User: What chemical problem does a binder face on the chitin-binding type-4 domain-containing protein from Sordariomycetes?

Expert: The site spreads over a helix, strands and loops, mixing aromatic side chains with charges of both signs. A binder must cover greasy surface while giving polar groups partners in place of water. All structures and binding effects here are a model's plausible guesses, not measurements.

User: The target sequence is: MQSGVKQQELCGAAVTDQLESDTAGPIENAIKVADANYKCNLFLCRGYQFEDNQDNVRAVTAGEVIPFHIDLIAGHRPGHANVSVIDLASNEVIGEPLVTWDDWPTTNPDPLADTDFNVTIPDTLASLCDIGGKCAIQWFWYAETNKQTYESCIDFYIDA

The starting binder, a 63-residue minibinder, is: MRLVLQGMISDDERRRDRYVLIFYDEDRGRYVVHIHTIREPPASTRERRYEVDTLEEALELLR

Backbone model:
């Protein structure tokens, strides 16, 4: 997902400019420059809006196993992470996370042990996520000691 | 509106942090408070928005 005109309208120009300049950085770098135009939630999908990302929607099927790769540039410990489905109308997580790490990244010396994993698309979401603009999949990581939030989202729909 | 204060309120014992922004709306004479809660696993973040008449009321929301 990426920034656009709708995000600038909801989050303000200062926040949007920061997010465009640092597409992999923590949310806290963006929220600290918020101004009077800040009317969004950066802690969901970096405040990216579906209206700005309509050409980047992934079609998936119920029960599909999706390989995820996280590009971990600097590991900050301790932290926690999850993969969740977001309802884009309510700006809330749907149900329970698909995957949860109480401790991420781990102390495992194999770097792929943390960054490469599978996520299964639940069939219980097929009617809710049936067209682009209703749902997104979010990778969420909070580096607890550093107080830094990292997020990445994919717009998707479940093809019948 | 103008920004009155922002910052992180940390609660390491509960593994729950809050990022707060307080704006003052000069046209309406009201405070707008955004509270982003980063909750312990498996929880996701949550955002709440409040409007109050006084700074004291805004600060009470942070307790």
């Amino acid at each position: 997902m990426q920034s656009g005109v709708k995000q600038q309208e909801l989050c303000g120009a200062a926040v949007t400019d920061q997010l465009e300049s640092d597409t992999a950085g923590p949310i806290e770098n963006a929220i600290k420059v918020a101004d009077a135009n800040y009317k969004c939630n950066l802690f969901l999908c970096r405040g990216y809006q579906f209206e700005d990302n309509q050409d980047n929607v992934r079609a998936v099927t119920a029960g599909e196993v999706i390989p995820f790769h996280i590009d971990l540039i600097a590991g900050h410990r301790p932290g926690h992470a999850n993969v969740s489905v977001i309802d884009l109308a309510s700006n809330e997580v749907i149900g329970e996370p698909l995957v949860t790490w109480d401790d991420w990244p781990t102390t495992n010396p194999d770097p792929l042990a943390d960054t490469d994993f599978n996520v299964t698309i639940p069939d219980t979401l097929a009617s809710l996520c049936d067209i682009g603009g209703k749902c997104a999949i979010q990778w969420f990581w909070y580096a607890e000691t550093n107080k830094q939030t990292y997020e990445s989202c994919i717009d998707f729909y479940i093809d019948a | 509106m103008r920004l009155v204060l922002q910052g992180m309120i940390s609660d390491d014992e509960r593994r729950r942090d809050r990022y707060v922004l307080i704006f003052y709306d000069e046209d309406r004479g009201r405070y707008v408070v955004h509270i982003h809660t980063i909750r312990e696993p498996p929880a996701s973040t949550r955002e709440r928005r409040y409007e109050v008449d006084t700074l004291e009321e805004a600060l009470e929301l942070l307790r």

Is the target predicted to be bound less tightly after the binder substitutions Asp12Gln/Phe23Pro/Pro41Val?

Expert: Yes, less tightly, and no reliable pose emerges. Originally Asp12 forms a salt bridge with the target's Lys147, Phe23 lies against its Asp35 and Ala36, and Pro41 meets its His80. Proline lacks a backbone NH and may disrupt the binder's second strand, though the three effects can't be separated.

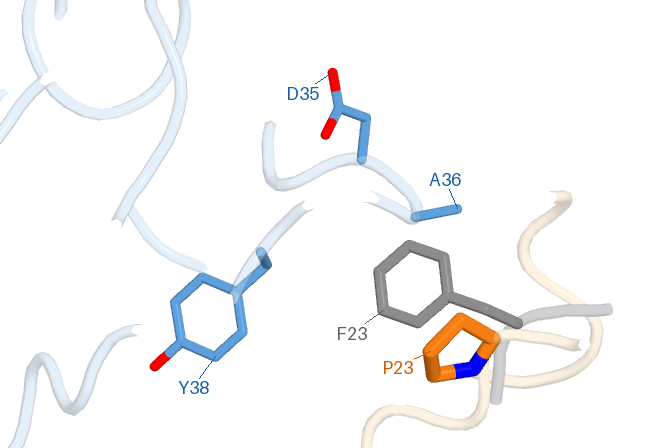
Phe23Pro near target Asp35, Ala36 and Tyr38, with the old side chain gray, the new one orange and target residues blue. These views use one predicted model apiece and draw its polar contacts as dashes; only those that persist from model to model count as bonds in the text.

User: Is Glu40Arg expected to harm or help the complex?

Expert: Neither; it is roughly neutral. Glu40, on the third strand, has no lasting contact. Arginine reaches the target's His80 and Tyr142 and pairs with its Glu144, but also approaches its positive Lys147, which may cancel the gain.

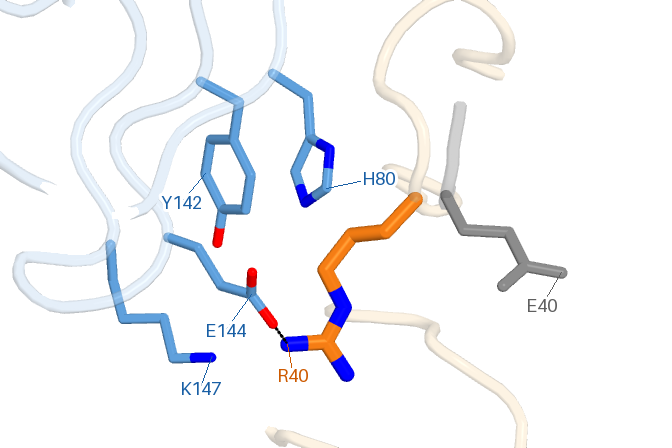
Glu40Arg with target His80, Tyr142, Glu144 and Lys147.

User: In what direction, if any, would Arg49Glu move predicted binding?

Expert: It stays put. On the fourth strand, arginine's contact with the target's Lys39 becomes a salt bridge from glutamate. Such a pair may barely repay the cost of shedding water.

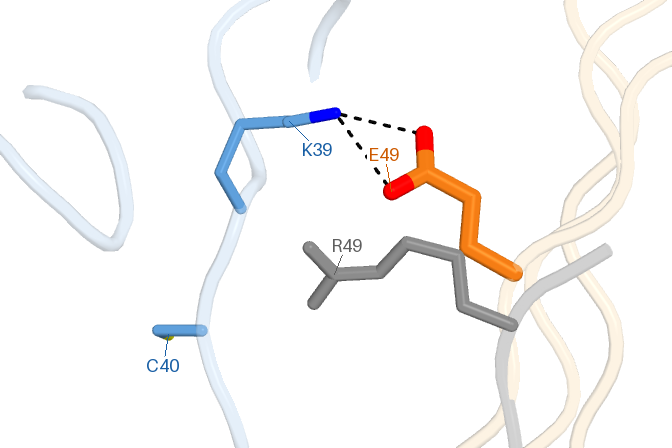
Arg49Glu with target Lys39 and Cys40.

User: What is the expected affinity change for the Asp17Ser variant?

Expert: A decrease, with no dependable pose. Asp17, on the second strand, hydrogen-bonds to the target's Tyr142 and forms a salt bridge with its Lys147. Serine is shorter and uncharged, so it probably cannot serve both.

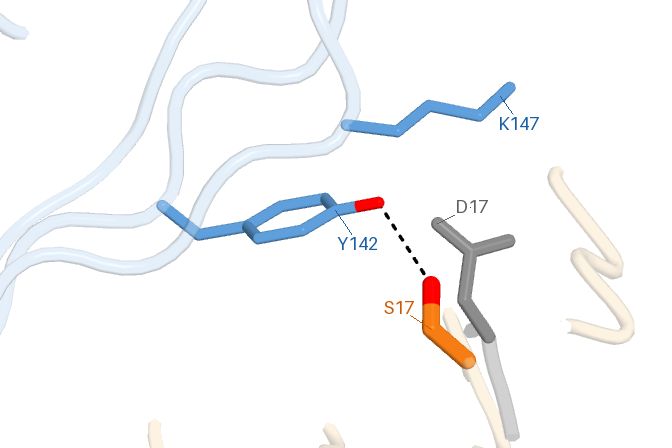
Asp17Ser with target Tyr142 and Lys147.

User: Does Met8Arg loosen the predicted grip on the target?

Expert: Yes, and the placement becomes uncertain. Met8, on the first strand, only grazes the target's Glu28, Tyr142 and Lys147. Arginine might repel that lysine or disturb its pairing with the binder's aspartates.

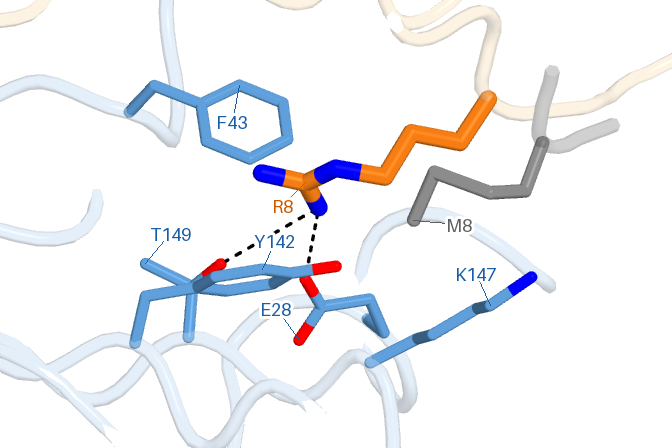
Met8Arg with target Glu28, Phe43, Tyr142, Lys147 and Thr149.

User: Is Arg15Asn/Asp17Glu/His36Ala/Pro41Gly modelled as harmful or helpful?

Expert: Harmful, and no trustworthy pose results. The substitutions remove Arg15's charge, which pairs with the target's Glu144, and His36's ring, which hydrogen-bonds to its Tyr38 and Asn41. They also lengthen Asp17 and loosen the loop at Pro41. Any could be responsible.

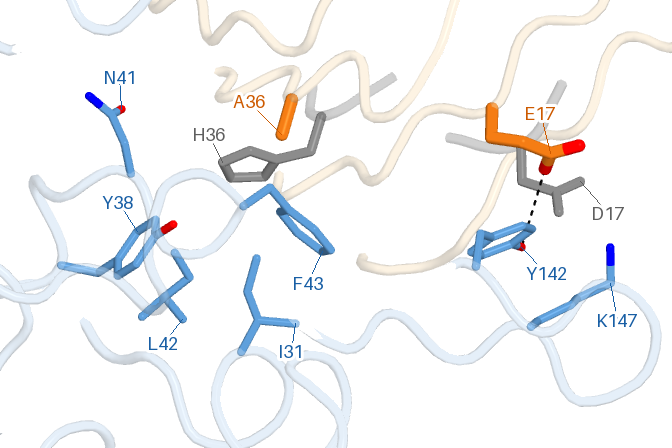
His36Ala and Asp17Glu with target Tyr38, Asn41, Phe43, Tyr142 and Lys147.

User: Which way, if any, does Gln6Asn shift computed binding?

Expert: Upward, so this variant replaces the start as the running best. Gln6, on the first strand, hydrogen-bonds to the backbone of the target's Lys32. Asparagine bonds to the backbone of neighboring Ile31 instead, still touching Lys32. The shorter amide may seat the binder better against this helix, since binder Leu21 now reaches target Ala34.

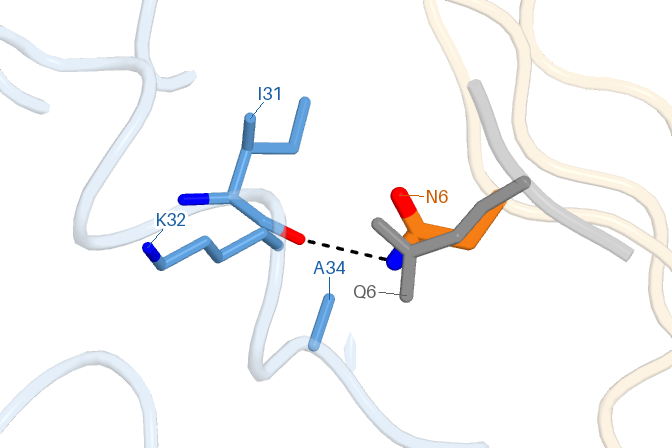
Gln6Asn with target Ile31, Lys32 and Ala34.

User: What affinity change is expected from Tyr19Ala/Ser44Asp/Glu47His?

Expert: A decrease. Tyr19, on the second strand, covers the target's Ile31 and Phe43, whereas alanine reaches only Phe43. Asp44 finds no steady partner, and His47 keeps glutamate's contact with target Asn41. Lost hydrophobic cover is a plausible cause, though it isn't isolated.

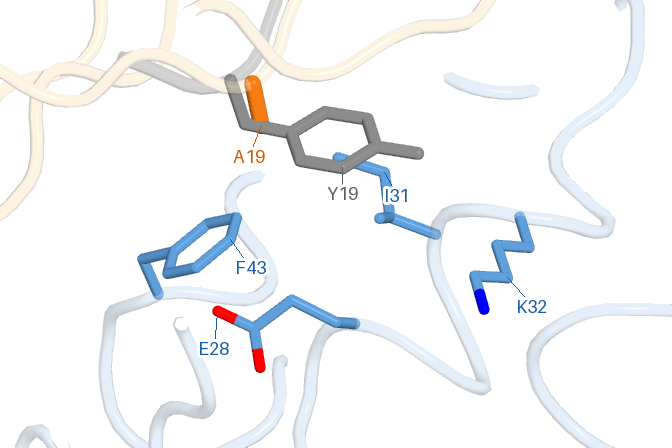
Tyr19Ala with target Glu28, Ile31, Lys32 and Phe43.

User: Will the target be held less tightly after Asp17Phe, according to the predictions?

Expert: Yes, far less tightly. Phenylalanine touches the target's Tyr142 but loses the hydrogen bond to it and the salt bridge to its Lys147. Binder Asp12 also loses that lysine, and Ile38 loses the tyrosine. Together with the serine result, this suggests the position needs a carboxylate.

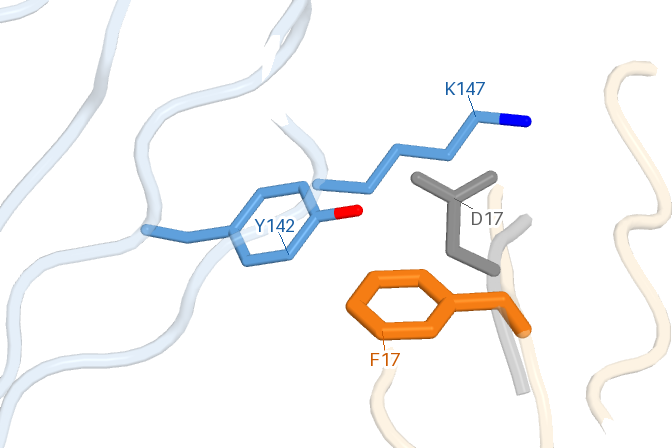
Asp17Phe with target Tyr142 and Lys147.

User: Should Asn6Val harm or help the modelled complex?

Expert: It harms it. Valine's side chain cannot make asparagine's hydrogen bond to the backbone of target Ile31, and merely brushes that residue. Binder Leu21 also loses target Ala34. This stretch of backbone seems to want a polar partner.

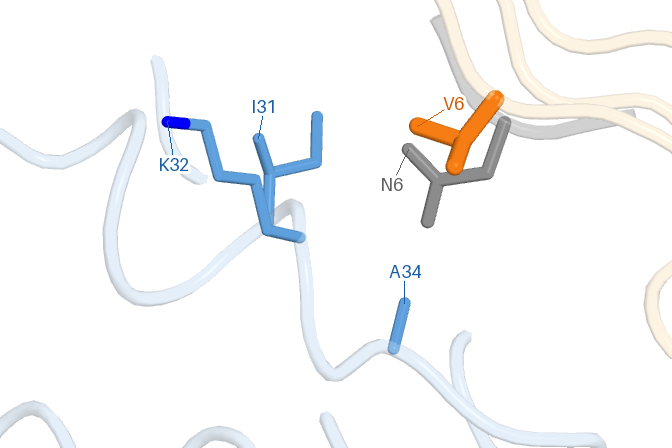
Asn6Val with target Ile31, Lys32 and Ala34.

User: In what direction, if any, would His36Leu move predicted binding?

Expert: Sharply downward. His36, on the third strand, hydrogen-bonds to the target's Tyr38 and Asn41 while resting against its Phe43. Leucine keeps only the Phe43 contact. A flat ring with polar nitrogens apparently suits this mixed patch much better than plain hydrocarbon.

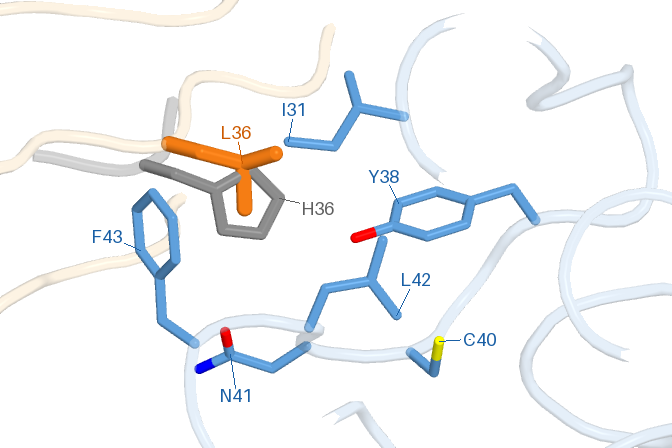
His36Leu with target Tyr38, Asn41 and Phe43.

User: What is the expected affinity change for the Met1Gly variant?

Expert: An increase, making it the running best. The terminal methionine skims the target's Ala36 and Lys39, and glycine skims only Ala36. Binder Phe23 gains target Ala34, while His36 loses target Asn41. These contacts don't readily explain the gain.

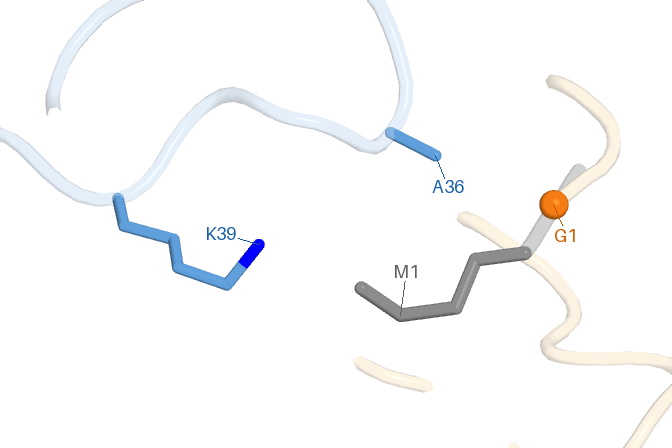
Met1Gly with target Ala36 and Lys39.

User: Is binding predicted to be looser after Leu21Glu?

Expert: Yes, much looser, with no credible pose. Leu21, on the second strand, nestles among the target's Ile31, Ala34 and Tyr38. Glutamate would probably bury an unpaired charge in that hydrophobic patch.

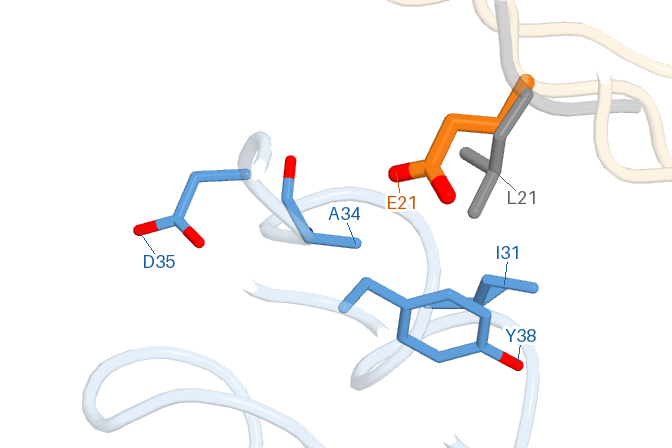
Leu21Glu, laid onto the earlier design's pose, with target Ile31, Ala34, Asp35 and Tyr38.

User: Is Asn6Lys computed to be harmful or helpful?

Expert: Harmful. In the running best, Asn6 hydrogen-bonds to the backbone of both Ile31 and Lys32 in the target. Lysine keeps only the Lys32 bond. Like glutamine and valine, it misses the Ile31 bond, which may be what sets asparagine apart.

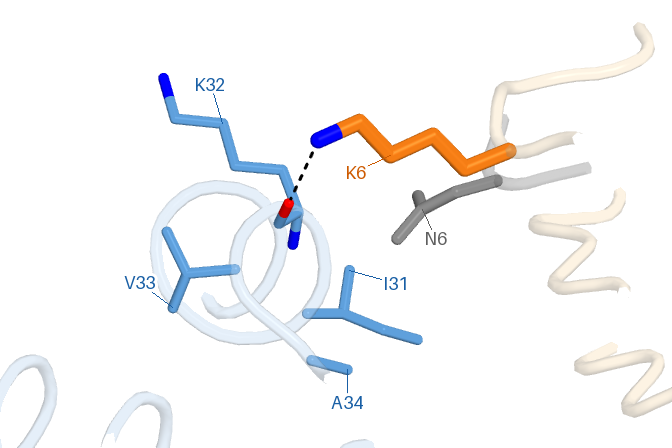
Asn6Lys with target Ile31, Lys32, Val33 and Ala34.

User: Where, if anywhere, does Ser10Asn/Phe23Trp/His34Ser/Thr45Ala take predicted binding?

Expert: Downward. His34 touches the target's Tyr38 and hydrogen-bonds to its backbone, and serine does neither. Of target Ala34, Asp35 and Ala36, all met by Phe23, tryptophan keeps only Ala36. Asn10 leans more on target Lys147 and Ala45 adds target Phe43, apparently too little to compensate. No single substitution can be blamed.

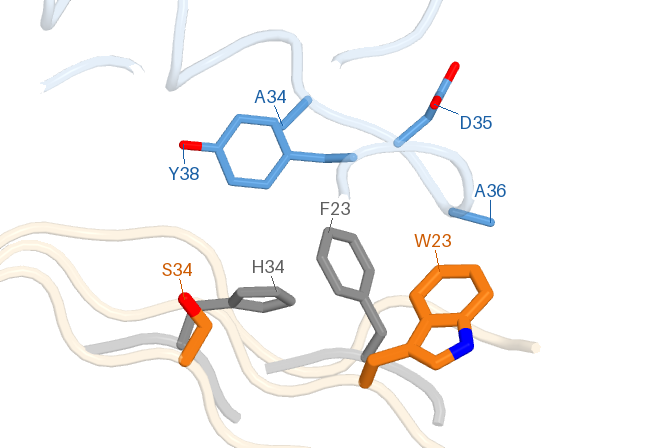
Phe23Trp and His34Ser with target Ala34, Asp35, Ala36 and Tyr38.

User: What affinity change is expected for Phe23Ser/Glu40Arg/Ala43Val?

Expert: An increase, and all three enter the running best. Ala43, in a binder loop, has no stable contact, but valine fits against the target's His80, Ala81 and Phe140 and makes a backbone hydrogen bond to its Asn82. Arg40 again pairs with target Glu144. Ser23 retains only target Ala36, while binder Tyr19 gains a hydrogen bond to target Glu28. Since Glu40Arg alone was neutral earlier, valine is an appealing but unproven explanation.

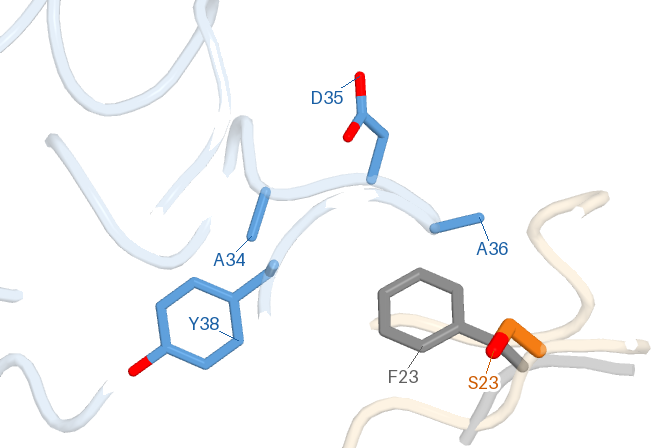
Phe23Ser with target Ala34, Asp35, Ala36 and Tyr38.

User: Will the target be bound less tightly after Met8Leu, as modelled?

Expert: No, about equally tightly, so the running best is unchanged. Both side chains lie along the target's Lys147. Unlike arginine, both are uncharged, which may be why they are interchangeable.

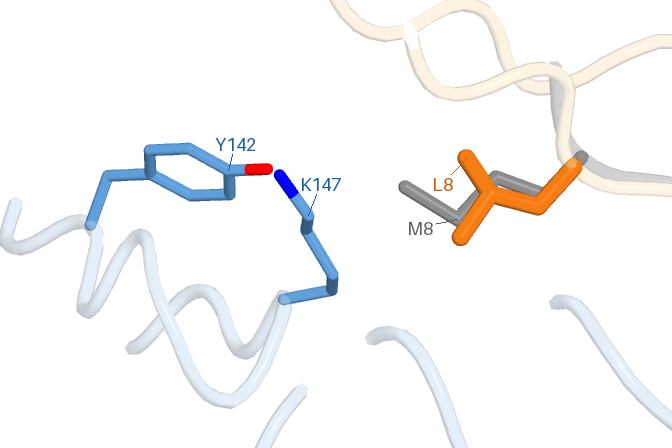
Met8Leu with target Tyr142 and Lys147.

User: Is Arg2Ile/Arg15Asn/Asp17Val/Tyr19Lys expected to harm or help?

Expert: It harms the complex badly, leaving no reliable pose. Arg2 hardly touches the target, but the other substitutions remove Arg15's charge facing target Glu144, Asp17's carboxylate facing Tyr142 and Lys147, and Tyr19's ring over Glu28, Ile31 and Phe43. The aspartate's loss fits the earlier single substitutions, though its share here is unknown.

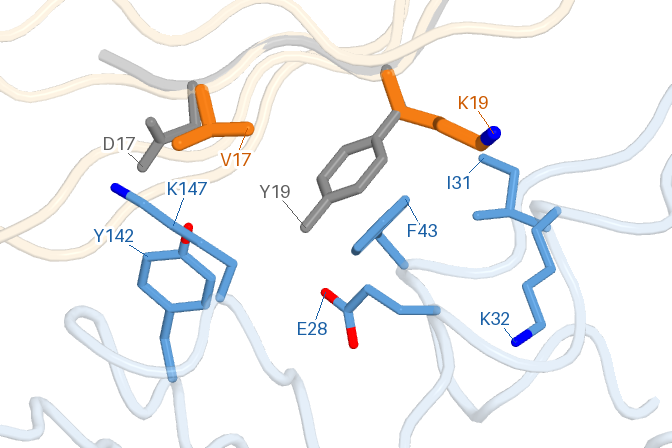
Tyr19Lys and Asp17Val, laid onto the earlier design's pose, with target Glu28, Ile31, Phe43, Tyr142 and Lys147.

User: In what direction, if any, would Leu5Tyr/Met8Leu/Arg30Lys/Arg40Trp move predicted binding?

Expert: Upward, giving a new running best. Tryptophan trades Arg40's salt bridge with the target's Glu144 for a hydrogen bond, spreads over its His80 and Tyr142, and removes the positive charge near its Lys147. Binder positions 5 and 30 make no steady contact before or after, and Met8Leu alone was neutral. Trp40 is therefore the likeliest contributor, although no variant isolates it.

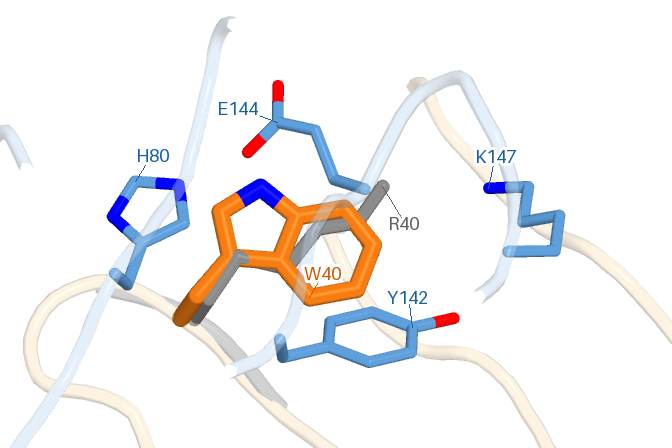
Arg40Trp with target His80, Tyr142, Glu144 and Lys147.

User: Which design comes out best overall?

Expert: That last variant, which carries Met1Gly/Leu5Tyr/Gln6Asn/Met8Leu/Phe23Ser/Arg30Lys/Glu40Trp/Ala43Val relative to the start. It is predicted to bind far better, with a confidently modelled interface.

Its sequence is: GRLVYNGLISDDERRRDRYVLISYDEDRGKYVVHIHTIRWPPVSTRERRYEVDTLEEALELLR

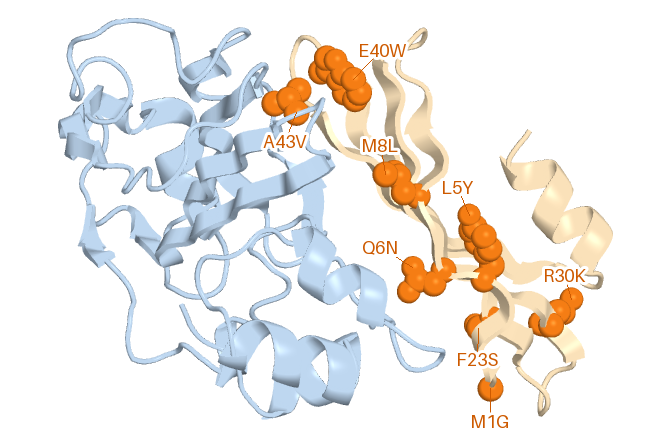
The whole final complex, with the target pale blue, the binder pale orange and side chains that differ from the start as orange spheres.

User: So what does this target want from a binder?

Expert: The predictions favor a hydrophobic center flanked by well-placed polar groups. The clearest preferences are binder Asp17 for the target's Tyr142 and Lys147, a nonpolar Leu21 for its Ile31, Ala34 and Tyr38, the polar ring of His36 for its Tyr38, Asn41 and Phe43, and the short amide of Asn6 for its backbone around Ile31.

With less certainty, because they changed only in groups, the predictions favor binder Tyr19 over the target's Ile31 and Phe43, His34 against its Tyr38, and Trp40 and Val43 on either side of the patch around its His80. Binder position 49 tolerates either charge, and position 8 takes methionine or leucine.

They disfavor removing the binder's carboxylate at 17, putting a charge at 21 or arginine at 8, and replacing the hydrogen-bonding side chains at 6 and 36 with hydrocarbon. An added salt bridge alone brings no predicted gain at either 40 or 49.